Target: flavodoxin domain-containing protein from *Neglectibacter timonensis*; the sequence may be one domain of it: MKTLILYHSKTGFTERYAKWLAEALQGDCVPFQNRRKIDLSLYDRVVFGAGCHAGTIRKLKWLKDNLPKLAGKRVAVFCTGAMPPGSPEIERLLNGSFTPEEQNRLRAFYLWGGINYERMGLADRTLMSIFRKMLNKEQWEEQKEMAKAIAKSFDRTNPAYLEPLKEYLRADP

Starting nanobody, numbered sequentially along the chain: QVQLVESGGGLVQAEGSLRLSCLVSGDISSLIGIGWYRQAPGKQREFVARIFFDVFIFYADSVRGRFTISKDNSKKTLYLQMGSLQPEDTAVYYCRLIGLKDYWGQGTQVTVSS

Every structure and every effect on binding described here was computed by a structural model, not measured, so each is a likely but unverified prediction.

## V55I with G99D

Following V55I and G99D together, the binder–target complex was predicted to show roughly unchanged binding, so the starting design remained the incumbent. Val55, in the binder's CDR2, touched the target's Glu89, Arg92 and Leu93, and its backbone hydrogen-bonded to Arg92. Ile55 kept all of that and added Gly55 and Met83. In CDR3, Gly99 had only grazed the target's Ile130, and Asp99 made no steady contact. Elsewhere, the binder's Ile32 lost its contact with Phe131, and its Arg96 sat near the target's Lys137, a pairing of like charges that may have offset the gain at position 55.

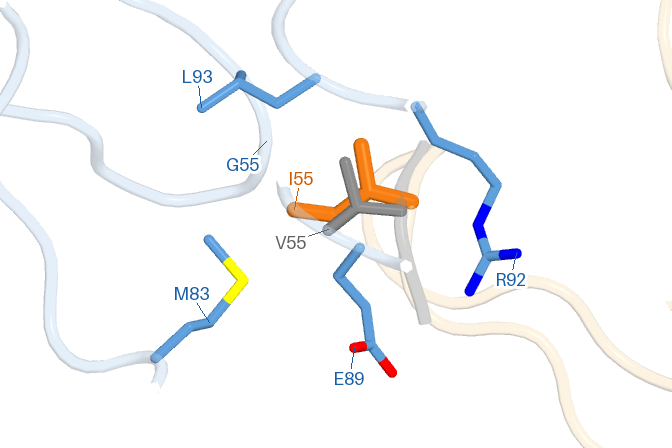
V55I in close-up, with the old side chain in gray, the new one in orange and the target's Gly55, Met83, Glu89, Arg92 and Leu93 in blue. In every panel, a dashed line is a polar contact in that particular model; the text follows the consensus of the predictions, so the two can differ.

## R50I with F56Y

What happened to predicted binding with R50I and F56Y is that it stayed about where it was, and the starting design was kept. Both residues sit in CDR2. Arg50 had formed a salt bridge with the target's Glu138 and a hydrogen bond to Gln143. Ile50 gave up both and rested against Trp140 instead, which the binder's Phe52 now reached too. Tyr56 held the same four neighbors as Phe56: Met83, Glu89, Phe131 and Met146. New nonpolar contact with the tryptophan probably made up for the lost charge pair.

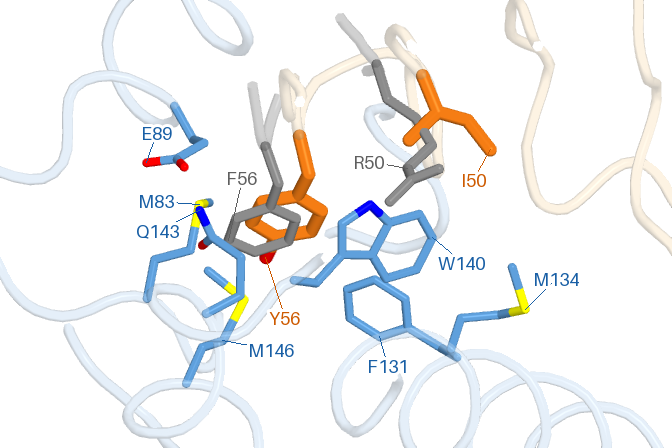
R50I and F56Y in close-up, with the target's Glu138-side neighbors Trp140 and Gln143, and Met83, Glu89, Phe131 and Met146.

## V55I with R96L

Computed for V55I plus R96L, again on the starting design: tighter binding to the target, by a plain margin. This variant became the new incumbent. Ile55 kept Val55's contacts with the target's Glu89, Arg92 and Leu93, along with the backbone hydrogen bond to Arg92, and added Gly55. In CDR3, Arg96 had made only slight contact with Met134, and Leu96 made none that lasted. Since V55I had brought no clear gain alongside G99D, removing a positive charge from the neighborhood of the target's Lys137 may have mattered, but no variant tested R96L alone.

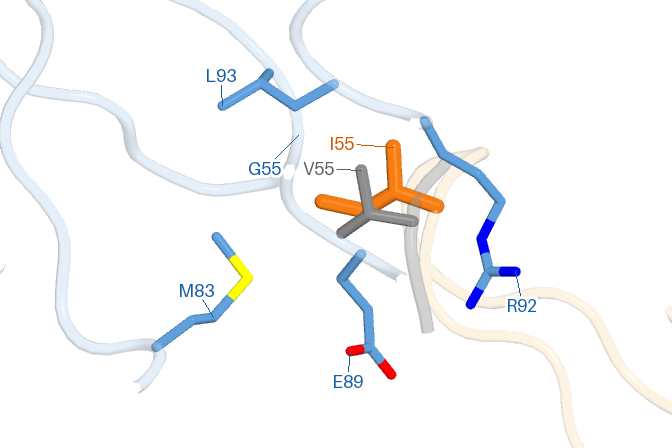
V55I in close-up, with the target's Gly55, Met83, Glu89, Arg92 and Leu93.

## I55F with I98L

Computed I55F and I98L vs. the incumbent; the predicted outcome was negative for binding, and the incumbent stayed. Ile55 had nestled against the target's Gly55, Glu89, Arg92 and Leu93, while Ile98, in CDR3, touched Met134. The model could not place this variant reliably, so its new contacts cannot be read. Phenylalanine is much bulkier than isoleucine and may not have fitted at position 55, though the leucine at 98 could have contributed.

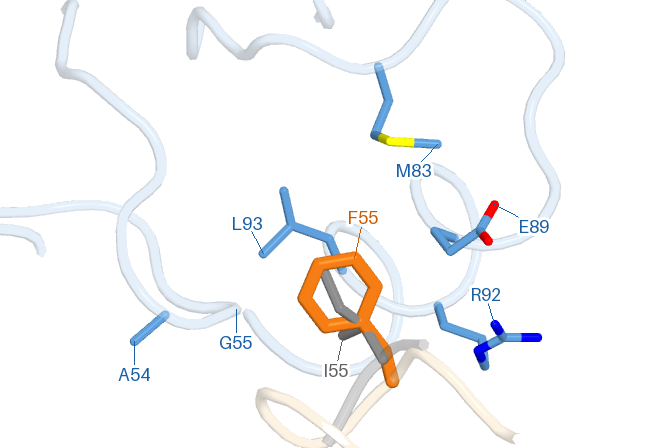
I55F in close-up, with the target's Ala54, Gly55, Met83, Glu89, Arg92 and Leu93.

## I32L with F58L

On this prediction, I32L with F58L would make binding much weaker, and the incumbent was retained. Ile32, in CDR1, had lain against the target's Leu127 and Ile130. Phe58, in CDR2, had covered Leu135, Glu142, Gln143 and Met146. No trustworthy placement emerged for the variant. All the side chains involved are nonpolar, so polarity was not the issue; the loss of an aromatic ring at position 58 is one plausible cause, but the pair was never separated.

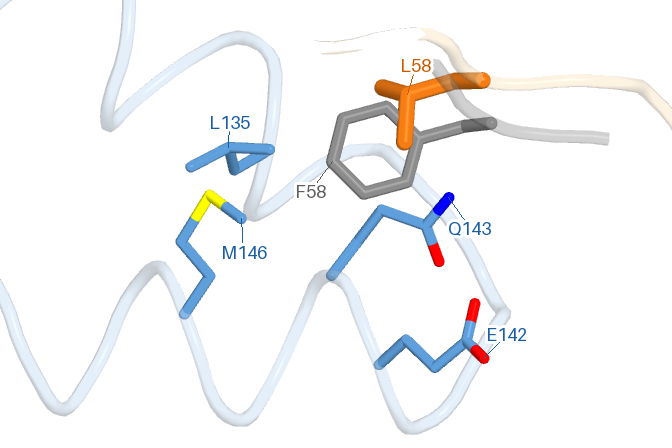
F58L in close-up, with the target's Leu135, Glu142, Gln143 and Met146.

## I32V with F52R

I32V with F52R: a much worse binder, according to the model, and the incumbent was unchanged. Ile32 again started out against the target's Leu127 and Ile130, and Phe52, in CDR2, against Phe131 and Met134. The variant had no dependable placement. Arginine would have put a positive charge where an aromatic ring had met nonpolar neighbors, which is the likelier problem, although valine is also smaller than isoleucine.

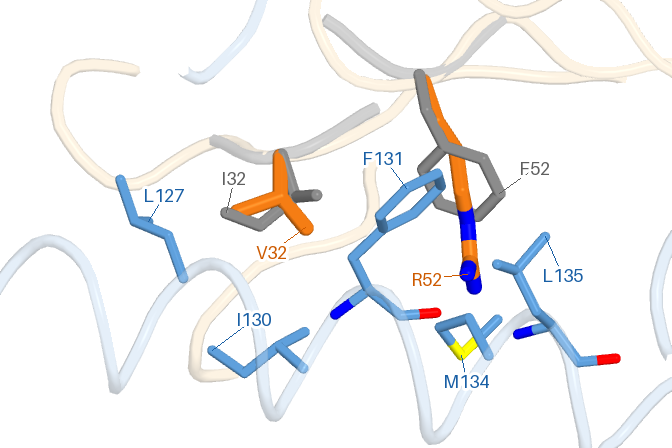
I32V and F52R in close-up, the variant laid onto the earlier design's pose, with the target's Leu127, Ile130, Phe131, Met134 and Leu135.

## F56R with F58Y

Following F56R and F58Y, the binder–target complex was predicted to show severely impaired binding, so the incumbent held. Phe56 had touched the target's Met83, Glu89, Phe131 and Met146; Phe58 had touched Leu135, Glu142, Gln143 and Met146. Once more the model gave no reliable position for the variant. Arginine could in principle pair with Glu89, but its charge suits the nonpolar residues around it poorly, which probably hurt. What F58Y did by itself remains unknown.

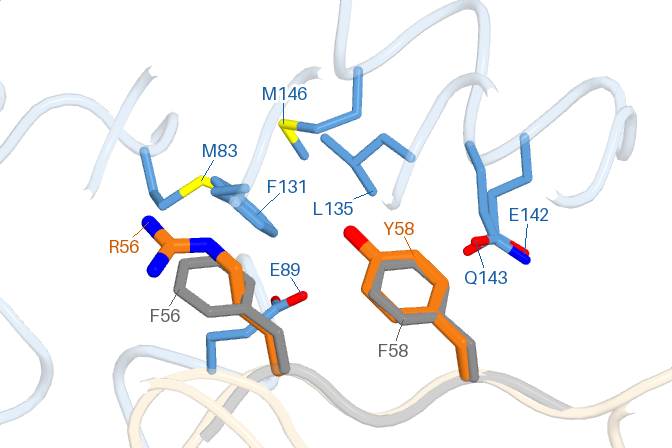
F56R and F58Y in close-up, with the target's Met83, Glu89, Phe131, Leu135, Glu142, Gln143 and Met146.

## S29F with G99D

What happened to predicted binding with S29F and G99D is that it went up sharply, and this variant became the new incumbent. Ser29, in CDR1, had no steady contact with the target; Phe29 lay against Thr126, Leu127 and Ile130. In CDR3, Asp99 gained a backbone hydrogen bond to Lys133, where Gly99 had merely brushed Ile130. Around them, the binder's Tyr37 met Glu138, Arg50 met Met134 and Phe52 met Ile130, while Ile32, Phe58 and Asp61 each lost a contact. A large nonpolar ring on a largely nonpolar patch is a likely source of the gain, but G99D came with it.

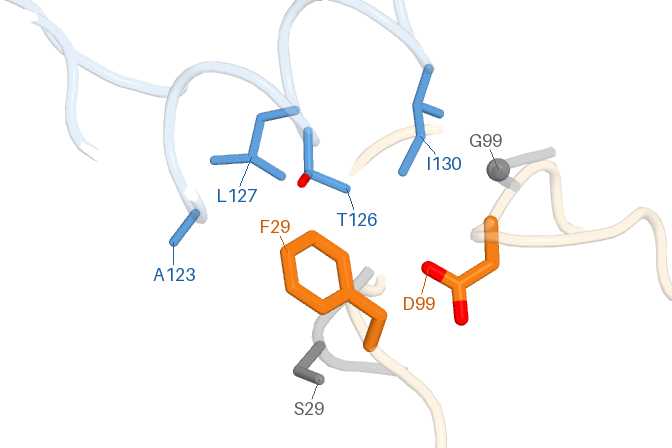
S29F and G99D in close-up, the old binder laid onto the new pose, with the target's Ala123, Thr126, Leu127 and Ile130.

## S30N with D99H

Computed for S30N plus D99H: far weaker binding to the target, and the incumbent stayed in place. Ser30, in CDR1, had made slight contact with Leu127, and Asn30 made none that was steady. His99 kept the backbone hydrogen bond to the target's Lys133. The striking change was next door: the unchanged Phe29 lost Thr126, Leu127 and Ile130, while Ala60 and Asp61 picked up Trp140. Losing the aromatic contacts of Phe29 probably explains much of the drop, but which mutation displaced it is unclear.

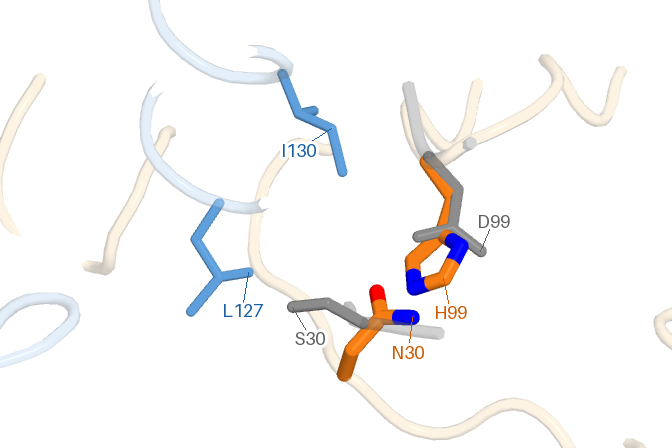
S30N and D99H in close-up, with the target's Leu127 and Ile130.

## F53L with F56V

Computed F53L and F56V vs. the incumbent; the predicted outcome was strongly negative for binding, and nothing was carried forward. Phe53, in CDR2, had touched the target's Ala54, Leu127 and Phe131, but Leu53 held only Ala54. Val56 kept Glu89, Phe131 and Met146 and lost Met83. Phe52 and Ile55 also lost a contact each, while Phe58 and Ala60 gained some. Both replacements were nonpolar but smaller, so the likely cost was lost contact area.

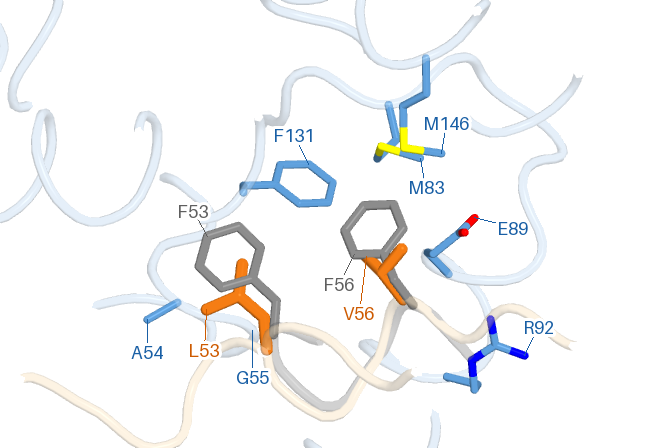
F53L and F56V in close-up, with the target's Ala54, Gly55, Met83, Glu89, Arg92, Phe131 and Met146.

## F29P with K101Y

On this prediction, F29P with K101Y would make binding much weaker, so the incumbent survived. Phe29 had rested on the target's Thr126, Leu127 and Ile130, and Pro29 reached none of them steadily. In CDR3, Lys101 had only skimmed Lys133, and Tyr101 found no lasting contact. The binder's Asp102 also lost its salt bridge with Lys133. New contacts from Phe58, Ala60 and Asp61 did not compensate. Proline has no aromatic ring to cover the patch, which fits the loss, though K101Y may have added to it.

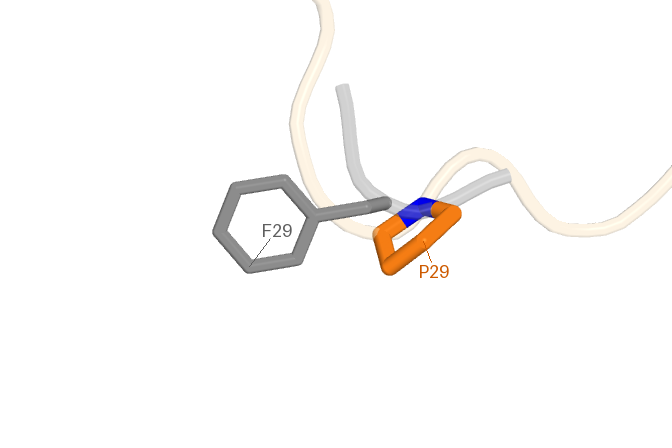
F29P in close-up, the old binder laid onto the new pose, with no target residue close enough to be drawn.

## F29R with F53Q

F29R with F53Q: a worse binder in the model's estimate, by a plain margin, and the incumbent stayed. Arg29 lost all three of Phe29's contacts, with Thr126, Leu127 and Ile130. Gln53 kept the target's Ala54 and Leu127 but let go of Phe131. Phe58, Asp61 and Leu100 each gained a contact. Both mutations swapped an aromatic ring for a polar or charged chain beside mostly nonpolar residues, a likely reason for the decline.

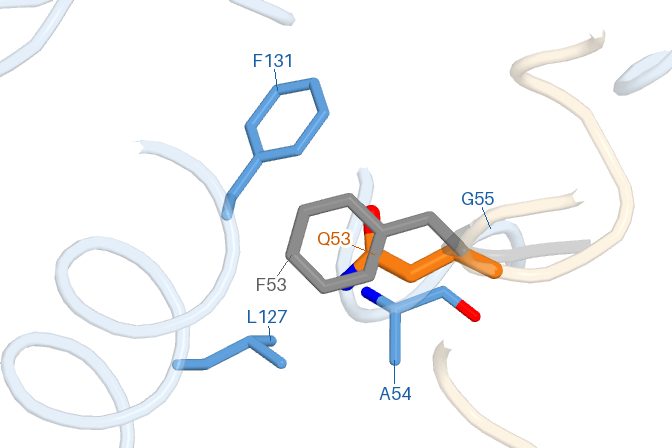
F53Q in close-up, with the target's Ala54, Gly55, Leu127 and Phe131.

## I57V with L100M

Following I57V and L100M, the binder–target complex was predicted to show impaired binding, and the incumbent was kept. Ile57, in CDR2, had leaned on the target's Arg92, and the smaller Val57 only just reached it. In CDR3, Leu100 had made light contact with Thr126, Ile130 and Lys133, whereas Met100 settled more firmly on Thr126. The weaker hold on Arg92 may have counted, but these modest changes do not fully explain the result.

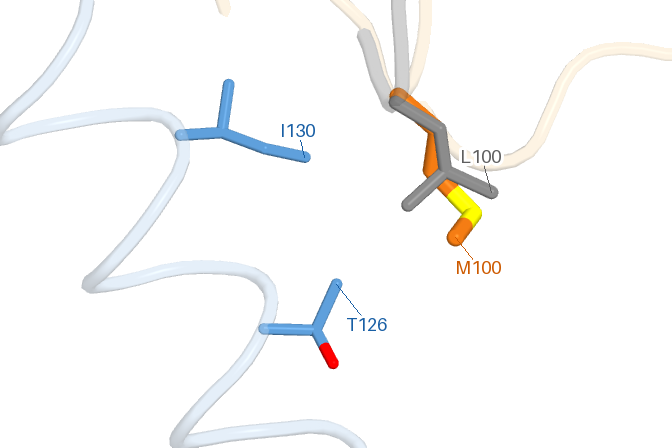
L100M in close-up, with the target's Thr126 and Ile130.

## F56V with I98L

What happened to predicted binding with F56V and I98L is that it went down, and the incumbent remained. As before, Val56 held Glu89, Phe131 and Met146 but lost the target's Met83. Leu98 kept Met134 and lost Lys137. The backbone hydrogen bond from Asp99 to Lys133 disappeared too, as did Ile55's contact with Met83, despite gains by Phe58 and Ala60. The smaller side chain at 56 probably left a poorer fit, with an uncertain share due to I98L.

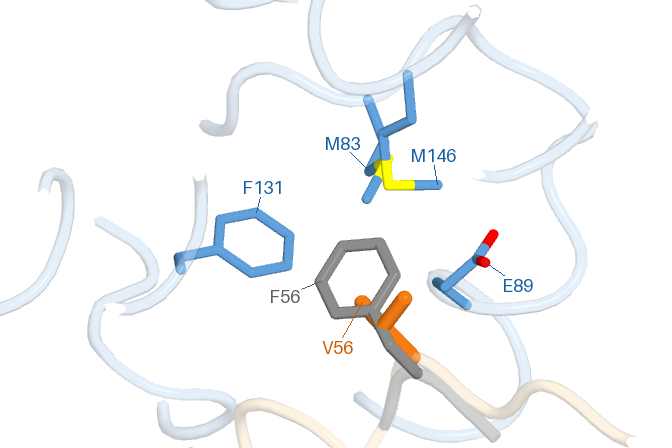
F56V in close-up, with the target's Met83, Glu89, Phe131 and Met146.

## F53D with I98S

Computed for F53D plus I98S: far weaker binding to the target, leaving the incumbent as it was. Phe53 had touched the target's Ala54, Leu127 and Phe131, and Ile98 had touched Met134 and Lys137. The variant could not be placed reliably. Both mutations put something small and polar or charged where a larger nonpolar group had been, a probable reason for the collapse.

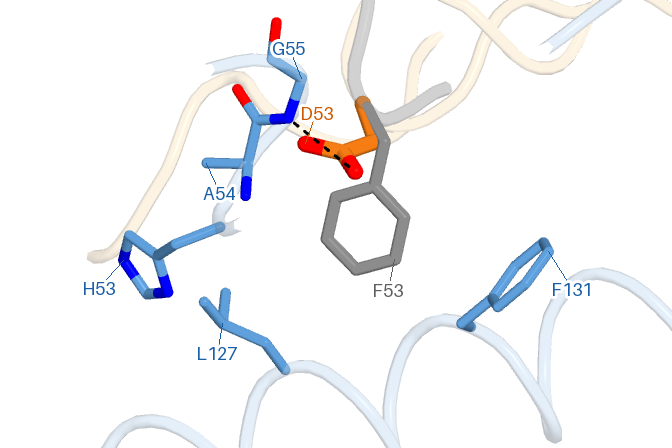
F53D in close-up, with the target's His53, Ala54, Gly55, Leu127 and Phe131.

## L31F with I32H

Computed L31F and I32H vs. the incumbent; the predicted outcome was positive for binding, by a plain margin, and this variant became the incumbent. Both residues are in CDR1. Neither Leu31 nor Phe31 made steady contact with the target. Ile32 had touched Leu127 alone, while His32 reached Ala54 as well. Tyr37 lost its contact with Glu138. The wider reach of the histidine ring may have helped, but the contacts do not show what Phe31 contributed.

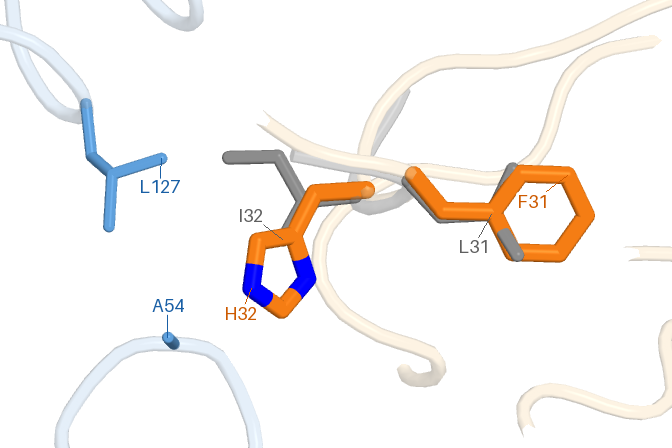
L31F and I32H in close-up, with the target's Ala54 and Leu127.

## The final design

That last variant was the best overall, with predicted binding far stronger than the starting design's. It carries S29F, L31F, I32H, V55I, R96L and G99D.

Final nanobody: QVQLVESGGGLVQAEGSLRLSCLVSGDIFSFHGIGWYRQAPGKQREFVARIFFDIFIFYADSVRGRFTISKDNSKKTLYLQMGSLQPEDTAVYYCLLIDLKDYWGQGTQVTVSS

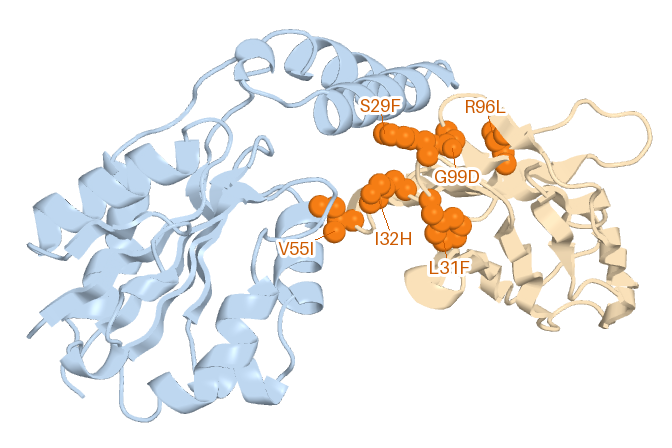
The whole final complex, with the target in pale blue, the binder in pale orange and the side chains that differ from the start as orange spheres.

## What this target wants from a binder

The predictions favor a broad nonpolar surface, built mainly from CDR2 and extended by CDR1. Positions 52, 53 and 56 call for large aromatic side chains against the target's Met83, Leu127, Ile130, Phe131, Met134 and Met146. Charged, polar or smaller replacements there all came in losing pairs. Tyrosine at 56 was tolerated alongside R50I. Phe58 is also worth keeping, though neither of its replacements was tested alone.

Position 29 favors phenylalanine, over Ala123, Thr126, Leu127 and Ile130; proline and arginine both lost that contact. Position 55 suits a medium-sized nonpolar residue such as isoleucine beside Arg92 and Leu93, and phenylalanine looks risky. At 57 and 98, isoleucine is the safer choice. Histidine at 32 looks promising, though it arrived with L31F.

Charge needs care. The target's Lys133 and Lys137 favor acidic partners such as the binder's Asp102, and Asp99 appears useful beside Phe29, whereas an arginine at 96 is best avoided. Arg50 can pair with Glu138, yet that salt bridge seemed replaceable in the starting design. Because the mutations came in pairs, these remain leanings rather than rules.